# Fitting a minibinder to a helix-turn-helix regulator

The surface this binder covered was a largely hydrophobic patch, formed by helices from both ends of the target's sequence and bordered by arginines. The target was a helix-turn-helix transcriptional regulator from Bryobacteraceae, possibly a single domain of the full protein.

Target sequence: MTAPKQYPGGVKATLDTERTAKILAAVGDPIRLRFVQALLAETEMSSSAAAETLGVSLALLCHHARILVDAGVVGKRKEAQTAYYSLNRKILRDSLKGLV

Starting binder, 66 residues: SPEEEFKKYLRQAIDALEAGDDKKADKAIDKAAEIVKKSGDLGVTKQQIKNYLLIYSWLITYEKNQ

The binder's third helix lay along the patch, from the target's Leu24 past Val27 and Leu33 to Leu40 and Leu92. Its first helix met the target's C-terminal end, around Leu96, Leu99 and Val100.

Every effect reported here was computed from a predicted structure, and nothing was measured. Each candidate carried mutations in the binder and was compared with the template, meaning the best design up to that point.

## Candidate 1: Asn51→Trp and Leu59→Gln

The binder with Asn51→Trp and Leu59→Gln was predicted to be a far weaker hit than the template. Both positions lay on the third helix. Asn51 had hydrogen-bonded to the backbone of the target's Val27 and Gly28, while Leu59 had rested against its Leu40, Arg89, Leu92 and Arg93. No reliable bound arrangement emerged, and either mutation could have been responsible.

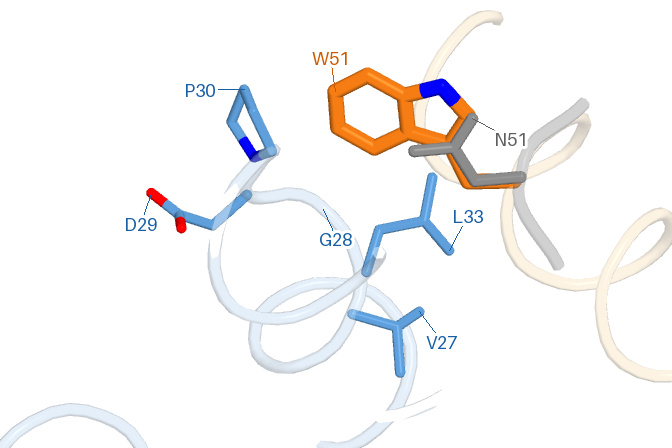
Asn51→Trp beside target residues Val27 to Pro30 and Leu33, with the old side chain gray, the new one orange and the target's residues blue. In every panel, a dashed line is a polar contact in that particular model; the text counts only contacts that most of the models share.

## Candidate 2: Gln48→Arg

Gln48→Arg severely undermined the modelled interaction. Arginine touched the target's Leu24 and Ala25, as glutamine had from this spot on the third helix. Elsewhere, the binder's Asn51 lost its hydrogen bond to the target's Gly28, and its Glu18 lost a salt bridge to the target's Arg93. The longer, charged side chain may have shifted how the binder sat.

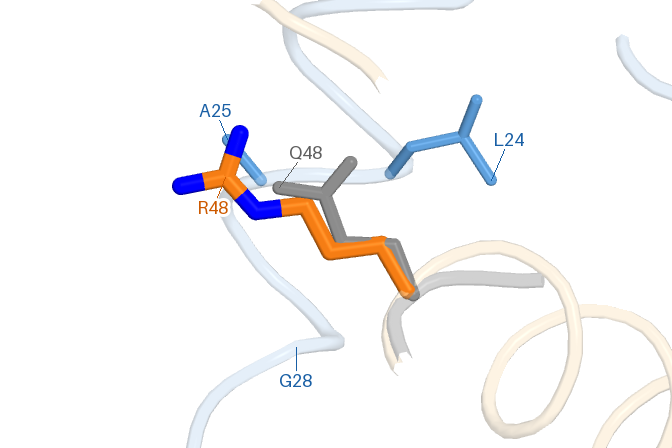
Gln48→Arg with the target's Leu24, Ala25 and Gly28.

## Candidate 3: Gln48→Val and Leu59→Val

With Gln48→Val and Leu59→Val, predicted binding weakened sharply, and the binder could not be placed with confidence. Valine is shorter than either original residue and less comfortable in a helix. It may have fallen short of the target's Leu24 at one site or Leu40 and Leu92 at the other, but the effects could not be separated.

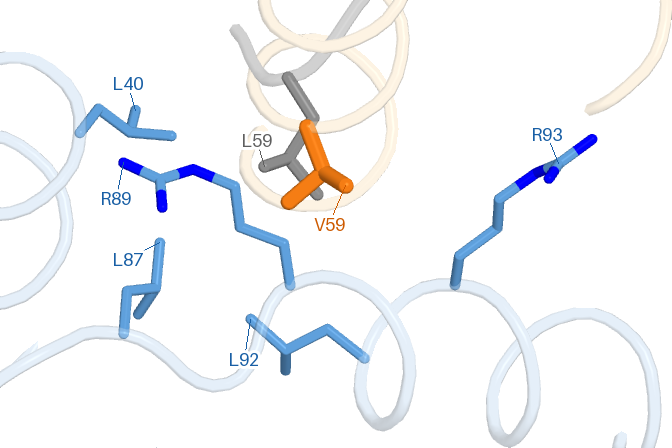
Leu59→Val among the target's Leu40, Leu87, Arg89, Leu92 and Arg93.

## Candidate 4: Asp41→Lys and Tyr52→Phe

The modelled complex bearing Asp41→Lys and Tyr52→Phe was likely looser than the template's. Binder position 41, in a loop, made no lasting target contact in either form. On the third helix, Tyr52 had hydrogen-bonded to the backbone of the target's Leu92. Phenylalanine lacks the necessary hydroxyl, and it also left the target's Val27, Leu92 and Ser95 while picking up Leu99. That was a plausible cause, though the loop's charge reversal may have contributed.

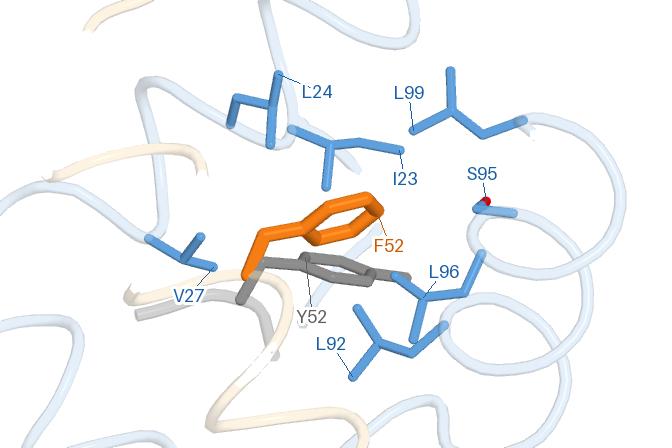
Tyr52→Phe with target residues including Leu24, Val27, Leu92, Ser95 and Leu99.

## Candidate 5: Gln48→Glu and Leu59→Lys

For Gln48→Glu and Leu59→Lys, the computed outcome was strongly negative for binding, with no dependable complex to inspect. Glutamate would bring a charge to the target's nonpolar Leu24 and Ala25, and lysine would bring a positive one near its Arg89 and Arg93. Either could have been costly.

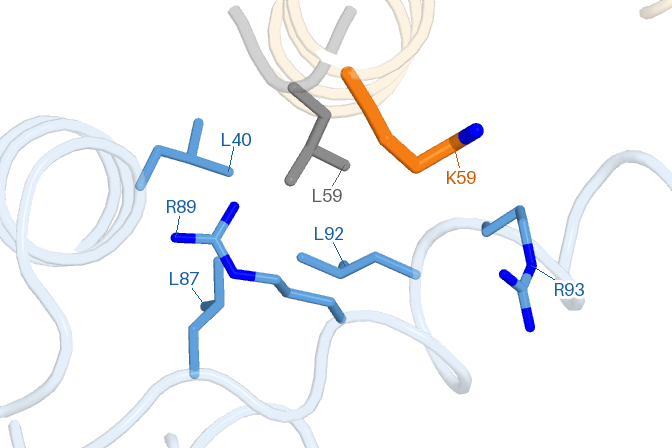
Leu59→Lys near the target's Leu40, Leu92, Arg89 and Arg93.

## Candidate 6: Asn51→Asp

The binder with Asn51→Asp was a much weaker predicted hit, and its position on the target became uncertain. Aspartate has nearly the shape of asparagine but cannot donate hydrogen bonds from its charged side chain. That probably suited the backbone of the target's Val27 and Gly28 poorly, and the target's nearby Asp29 may have repelled it.

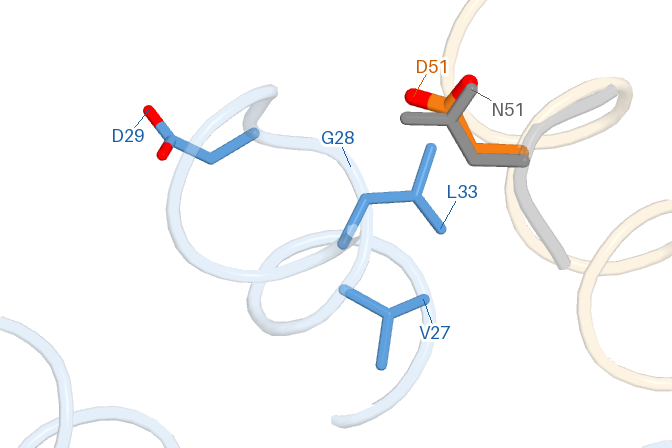
Asn51→Asp beside the target's Val27, Gly28, Asp29 and Leu33.

## Candidate 7: Gln48→Met

Due to Gln48→Met, the predicted interaction was undermined, though less than with arginine. Methionine is uncharged and close to glutamine in length, and it kept the contacts with the target's Leu24 and Ala25. Farther away, the binder's Glu18 and Leu59 both let go of the target's Arg93. The local contacts did not explain the decline.

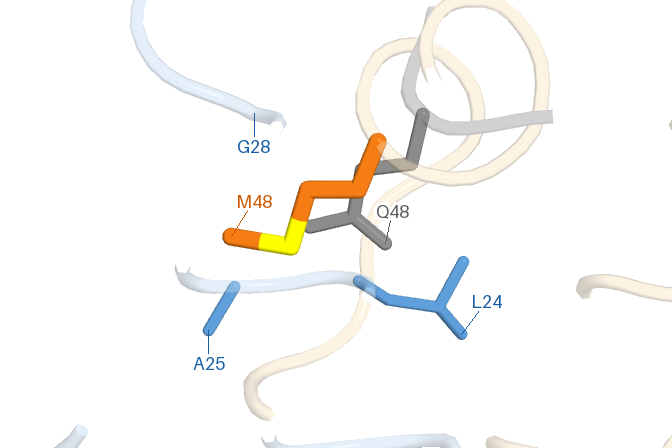
Gln48→Met against the target's Leu24, Ala25 and Gly28.

## Candidate 8: Leu59→Trp

With Leu59→Trp, predicted binding weakened greatly, and no convincing docked structure remained. Here position 59 changed alone. Leucine had fitted among the target's Leu40, Leu92, Arg89 and Arg93, and that space was probably too tight for a broad, rigid indole ring.

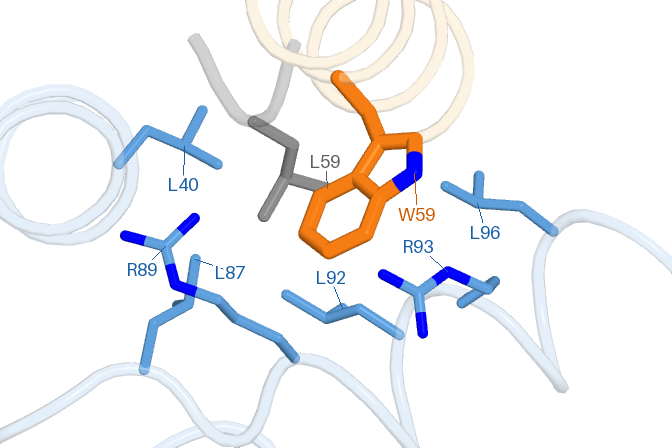
Leu59→Trp surrounded by target residues including Leu40, Arg89, Leu92 and Arg93.

## Candidate 9: Glu63→Thr

The modelled complex bearing Glu63→Thr was likely no different in strength from the template's. Near the end of the third helix, Glu63 had formed a salt bridge with the target's Arg93, which threonine only grazed. The binder's Glu18 lost its bridge too, while its Tyr56 gained contact with the target's Leu96. These charge pairs apparently added little or were easily offset. The template kept Glu63.

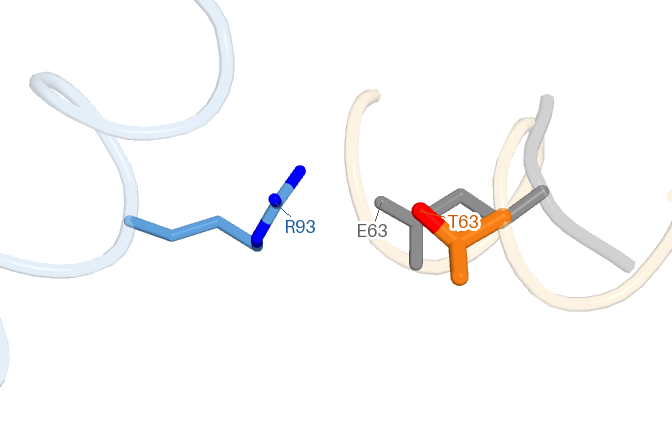
Glu63→Thr next to the target's Arg93.

## Candidate 10: Asn51→Gly

Against the template, Asn51→Gly was computed to be heavily negative for binding. Glycine gave up asparagine's hydrogen bonds and only brushed the target's Val27 and Leu33. The binder's Gln47 and Gln48 made new contacts with the target's Gly28, but these did not compensate. Removing the side chain probably left a gap, and glycine also tends to destabilize helices.

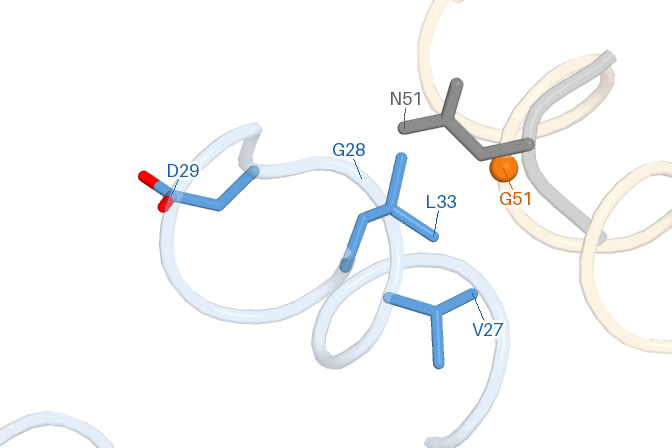
Asn51→Gly opposite the target's Val27, Gly28, Asp29 and Leu33.

## Candidate 11: Gln47→Arg and Asn51→Tyr

The binder with Gln47→Arg and Asn51→Tyr was predicted to be a stronger hit than the template. Gln47, on the third helix, had scarcely reached the target's Gly28, whereas arginine lay against its Pro30. One turn along, tyrosine traded asparagine's backbone hydrogen bonds for a broad contact with the target's Val27, Gly28, Asp29, Pro30 and Leu33.

Glycine leaves backbone exposed and proline offers a nonpolar ring, so this stretch plausibly suited a flat aromatic side chain. Neither mutation was tested alone, so the credit belonged to the pair, which entered the template together.

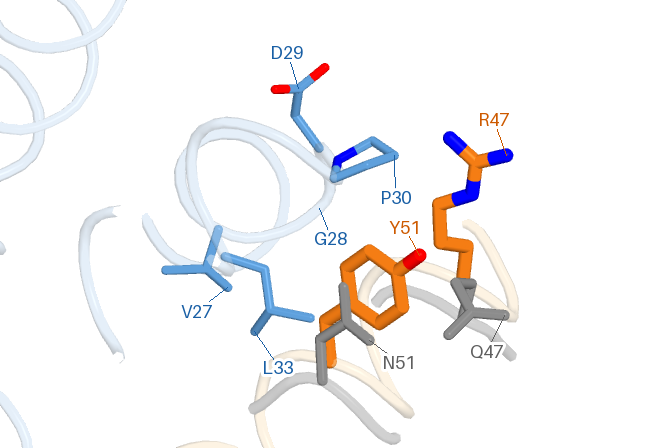
Gln47→Arg and Asn51→Tyr with target residues Val27 to Pro30 and Leu33.

## Candidate 12: Gln48→Ile

Gln48→Ile badly undermined the predicted interaction, leaving no trustworthy binding geometry. A hydrophobic residue might seem a natural partner for the target's Leu24 and Ala25. Isoleucine, however, branches right beside the backbone, and it may have crowded a spot where glutamine was slim.

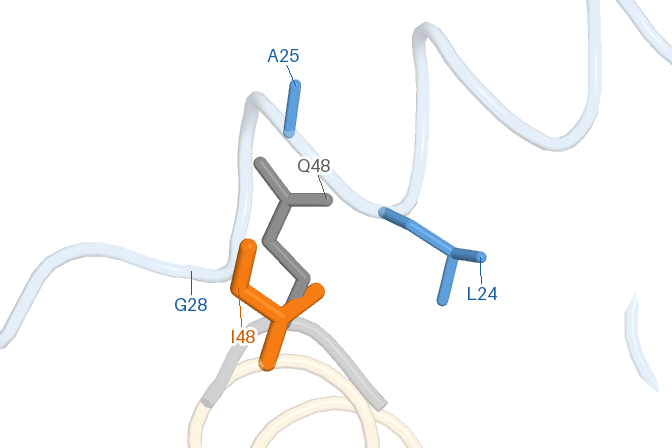
Gln48→Ile facing the target's Leu24, Ala25 and Gly28.

## Candidate 13: Lys7→Arg

With Lys7→Arg, predicted binding improved. On the first helix, Lys7 had hydrogen-bonded to the backbone of the target's Leu99 in the starting design, but in the current template it only skimmed Thr17, Leu99 and Val100. Arginine restored the bond and settled against Leu99. Its longer reach and additional hydrogen-bond donors probably made that backbone easier to engage. Arg7 joined the template.

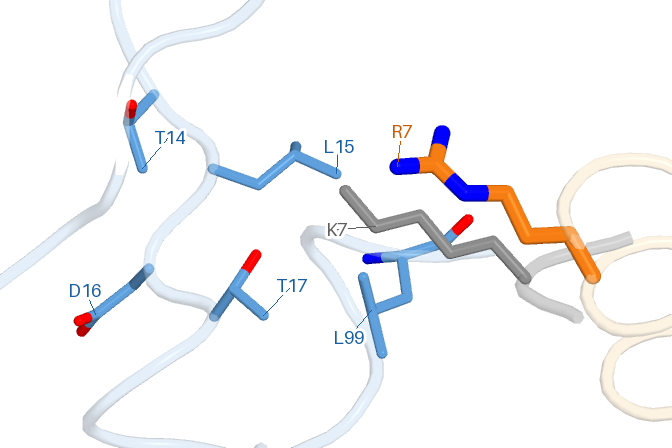
Lys7→Arg near target residues Thr14 to Thr17 and Leu99.

## Candidate 14: Asp41→Glu and Tyr52→Leu

The modelled complex bearing Asp41→Glu and Tyr52→Leu was likely looser than the template's. Binder position 41 again made no consistent target contact. Leu52 touched the target's Leu24, Val27 and Leu96, but lost tyrosine's contact with Ser95 and its hydrogen bond to the Leu92 backbone. Phenylalanine had lost these too, suggesting that they mattered, although both candidates also changed position 41.

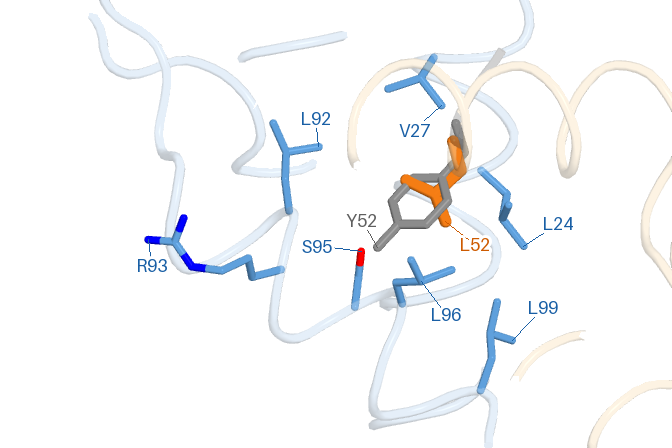
Tyr52→Leu amid target residues including Leu24, Val27, Leu92, Ser95 and Leu96.

## Candidate 15: Gln48→Tyr

The computed outcome of Gln48→Tyr was deeply negative for binding, and the binder found no well-defined place on the target. The ring may have been too bulky beside the target's Leu24 and Ala25. With arginine, methionine and isoleucine also faring worse, this site appeared particular about both shape and polarity.

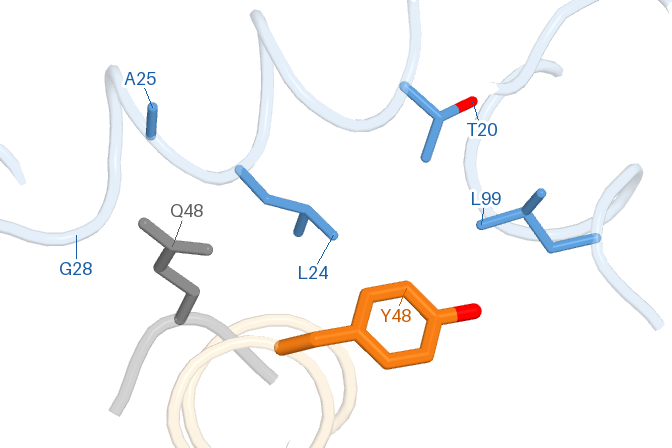
Gln48→Tyr with the target's Thr20, Leu24, Ala25, Gly28 and Leu99.

## Candidate 16: Tyr51→Phe

The binder with Tyr51→Phe was a weaker predicted hit than the template. Phenylalanine covered the same target residues, Val27 through Pro30 and Leu33, and the binder's Tyr52 even gained contact with the target's Ile23 and Val27. The comparison favored keeping the hydroxyl, but the contacts did not reveal why.

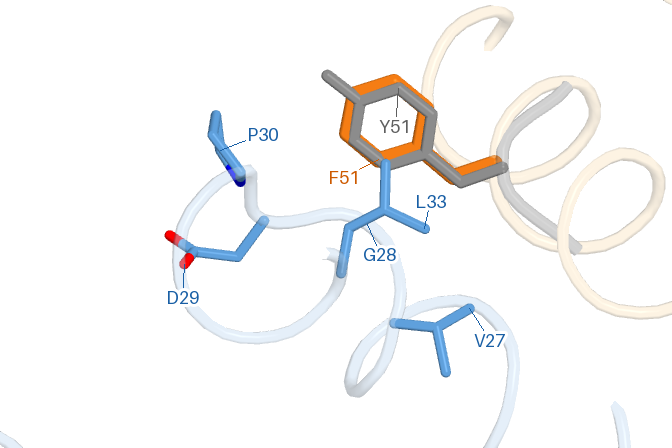
Tyr51→Phe over target residues Val27 to Pro30 and Leu33.

## Candidate 17: Ile55→Phe

Due to Ile55→Phe, the modelled interaction was drastically undermined, and no credible complex formed. From the middle of the third helix, Ile55 had nestled among the target's Val27, Leu33, Val36 and Leu92. Phenylalanine is also hydrophobic, so the likelier problem was fitting its larger ring into that pocket.

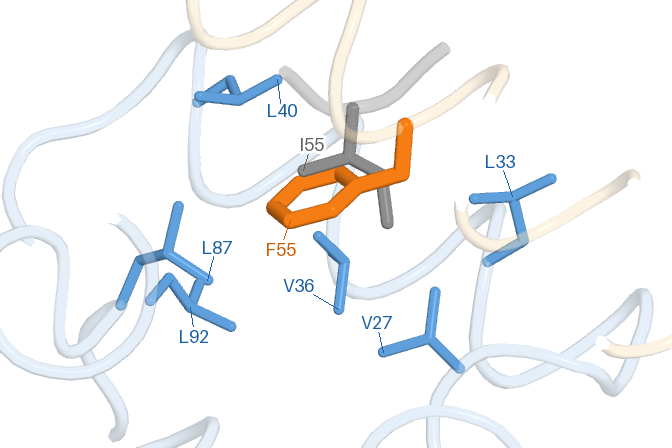
Ile55→Phe among the target's Val27, Leu33, Val36, Leu40, Leu87 and Leu92.

## Candidate 18: Leu10→Phe

With Leu10→Phe, predicted binding held steady. From the first helix, both side chains leaned on the target's Leu96 and Val100. The binder's Ile14 lost contact with that Leu96, while its Tyr56 gained a hydrogen bond to the target's Arg93. The site seemed to have room for a ring without rewarding it, and the template kept Leu10.

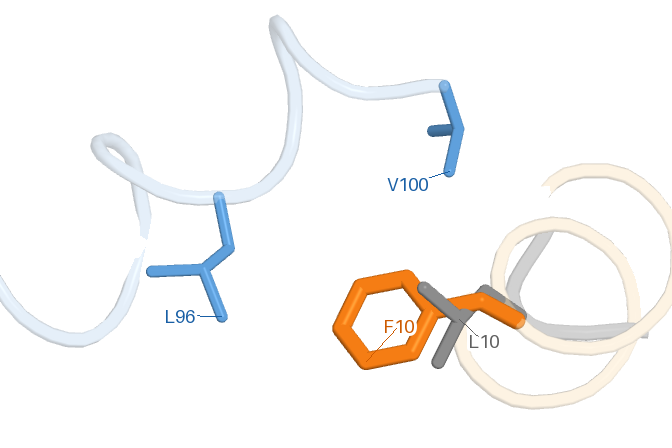
Leu10→Phe beside the target's Leu96 and Val100.

## The best design

Candidate 13 was the best overall, combining Lys7→Arg, Gln47→Arg and Asn51→Tyr. It was predicted to bind far better than the starting design, with a confidently modelled interface.

Final sequence: SPEEEFRKYLRQAIDALEAGDDKKADKAIDKAAEIVKKSGDLGVTKRQIKYYLLIYSWLITYEKNQ

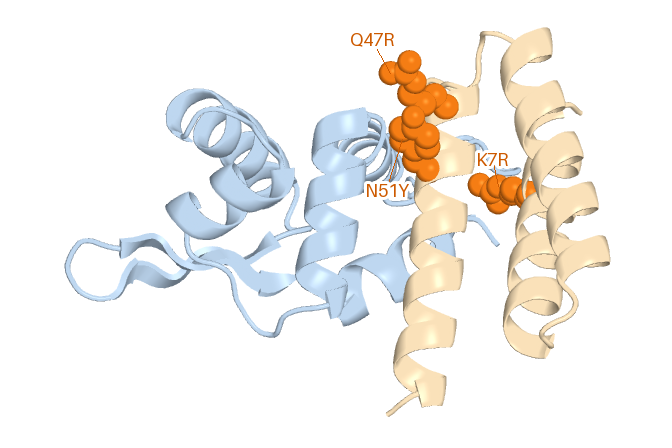
The whole final complex, with the target pale blue, the binder pale orange and side chains that differ from the start as orange spheres.

## What this target wants

The predictions favored a closely fitted third helix, with the binder's Ile55 and Leu59 filling the surface around the target's Val27, Leu33, Leu40 and Leu92. Larger aromatics fared badly at both positions. The binder's Trp58 also covered the target's Leu33, Gln37 and Leu40, though it was never varied.

Along the same helix, they favored Tyr51 together with Arg47 over the target's Gly28 to Pro30, and Tyr52 reaching the target's Leu92 backbone, although position 52 was never changed alone. At binder position 51, they argued against aspartate, glycine or dropping the hydroxyl. At position 48, every candidate that replaced glutamine did worse.

On the first helix, the predictions favored Arg7 at the target's Leu99 backbone and accepted either leucine or phenylalanine at position 10. The salt bridges to the target's Arg93 looked more negotiable than the snug packing at the center of the interface.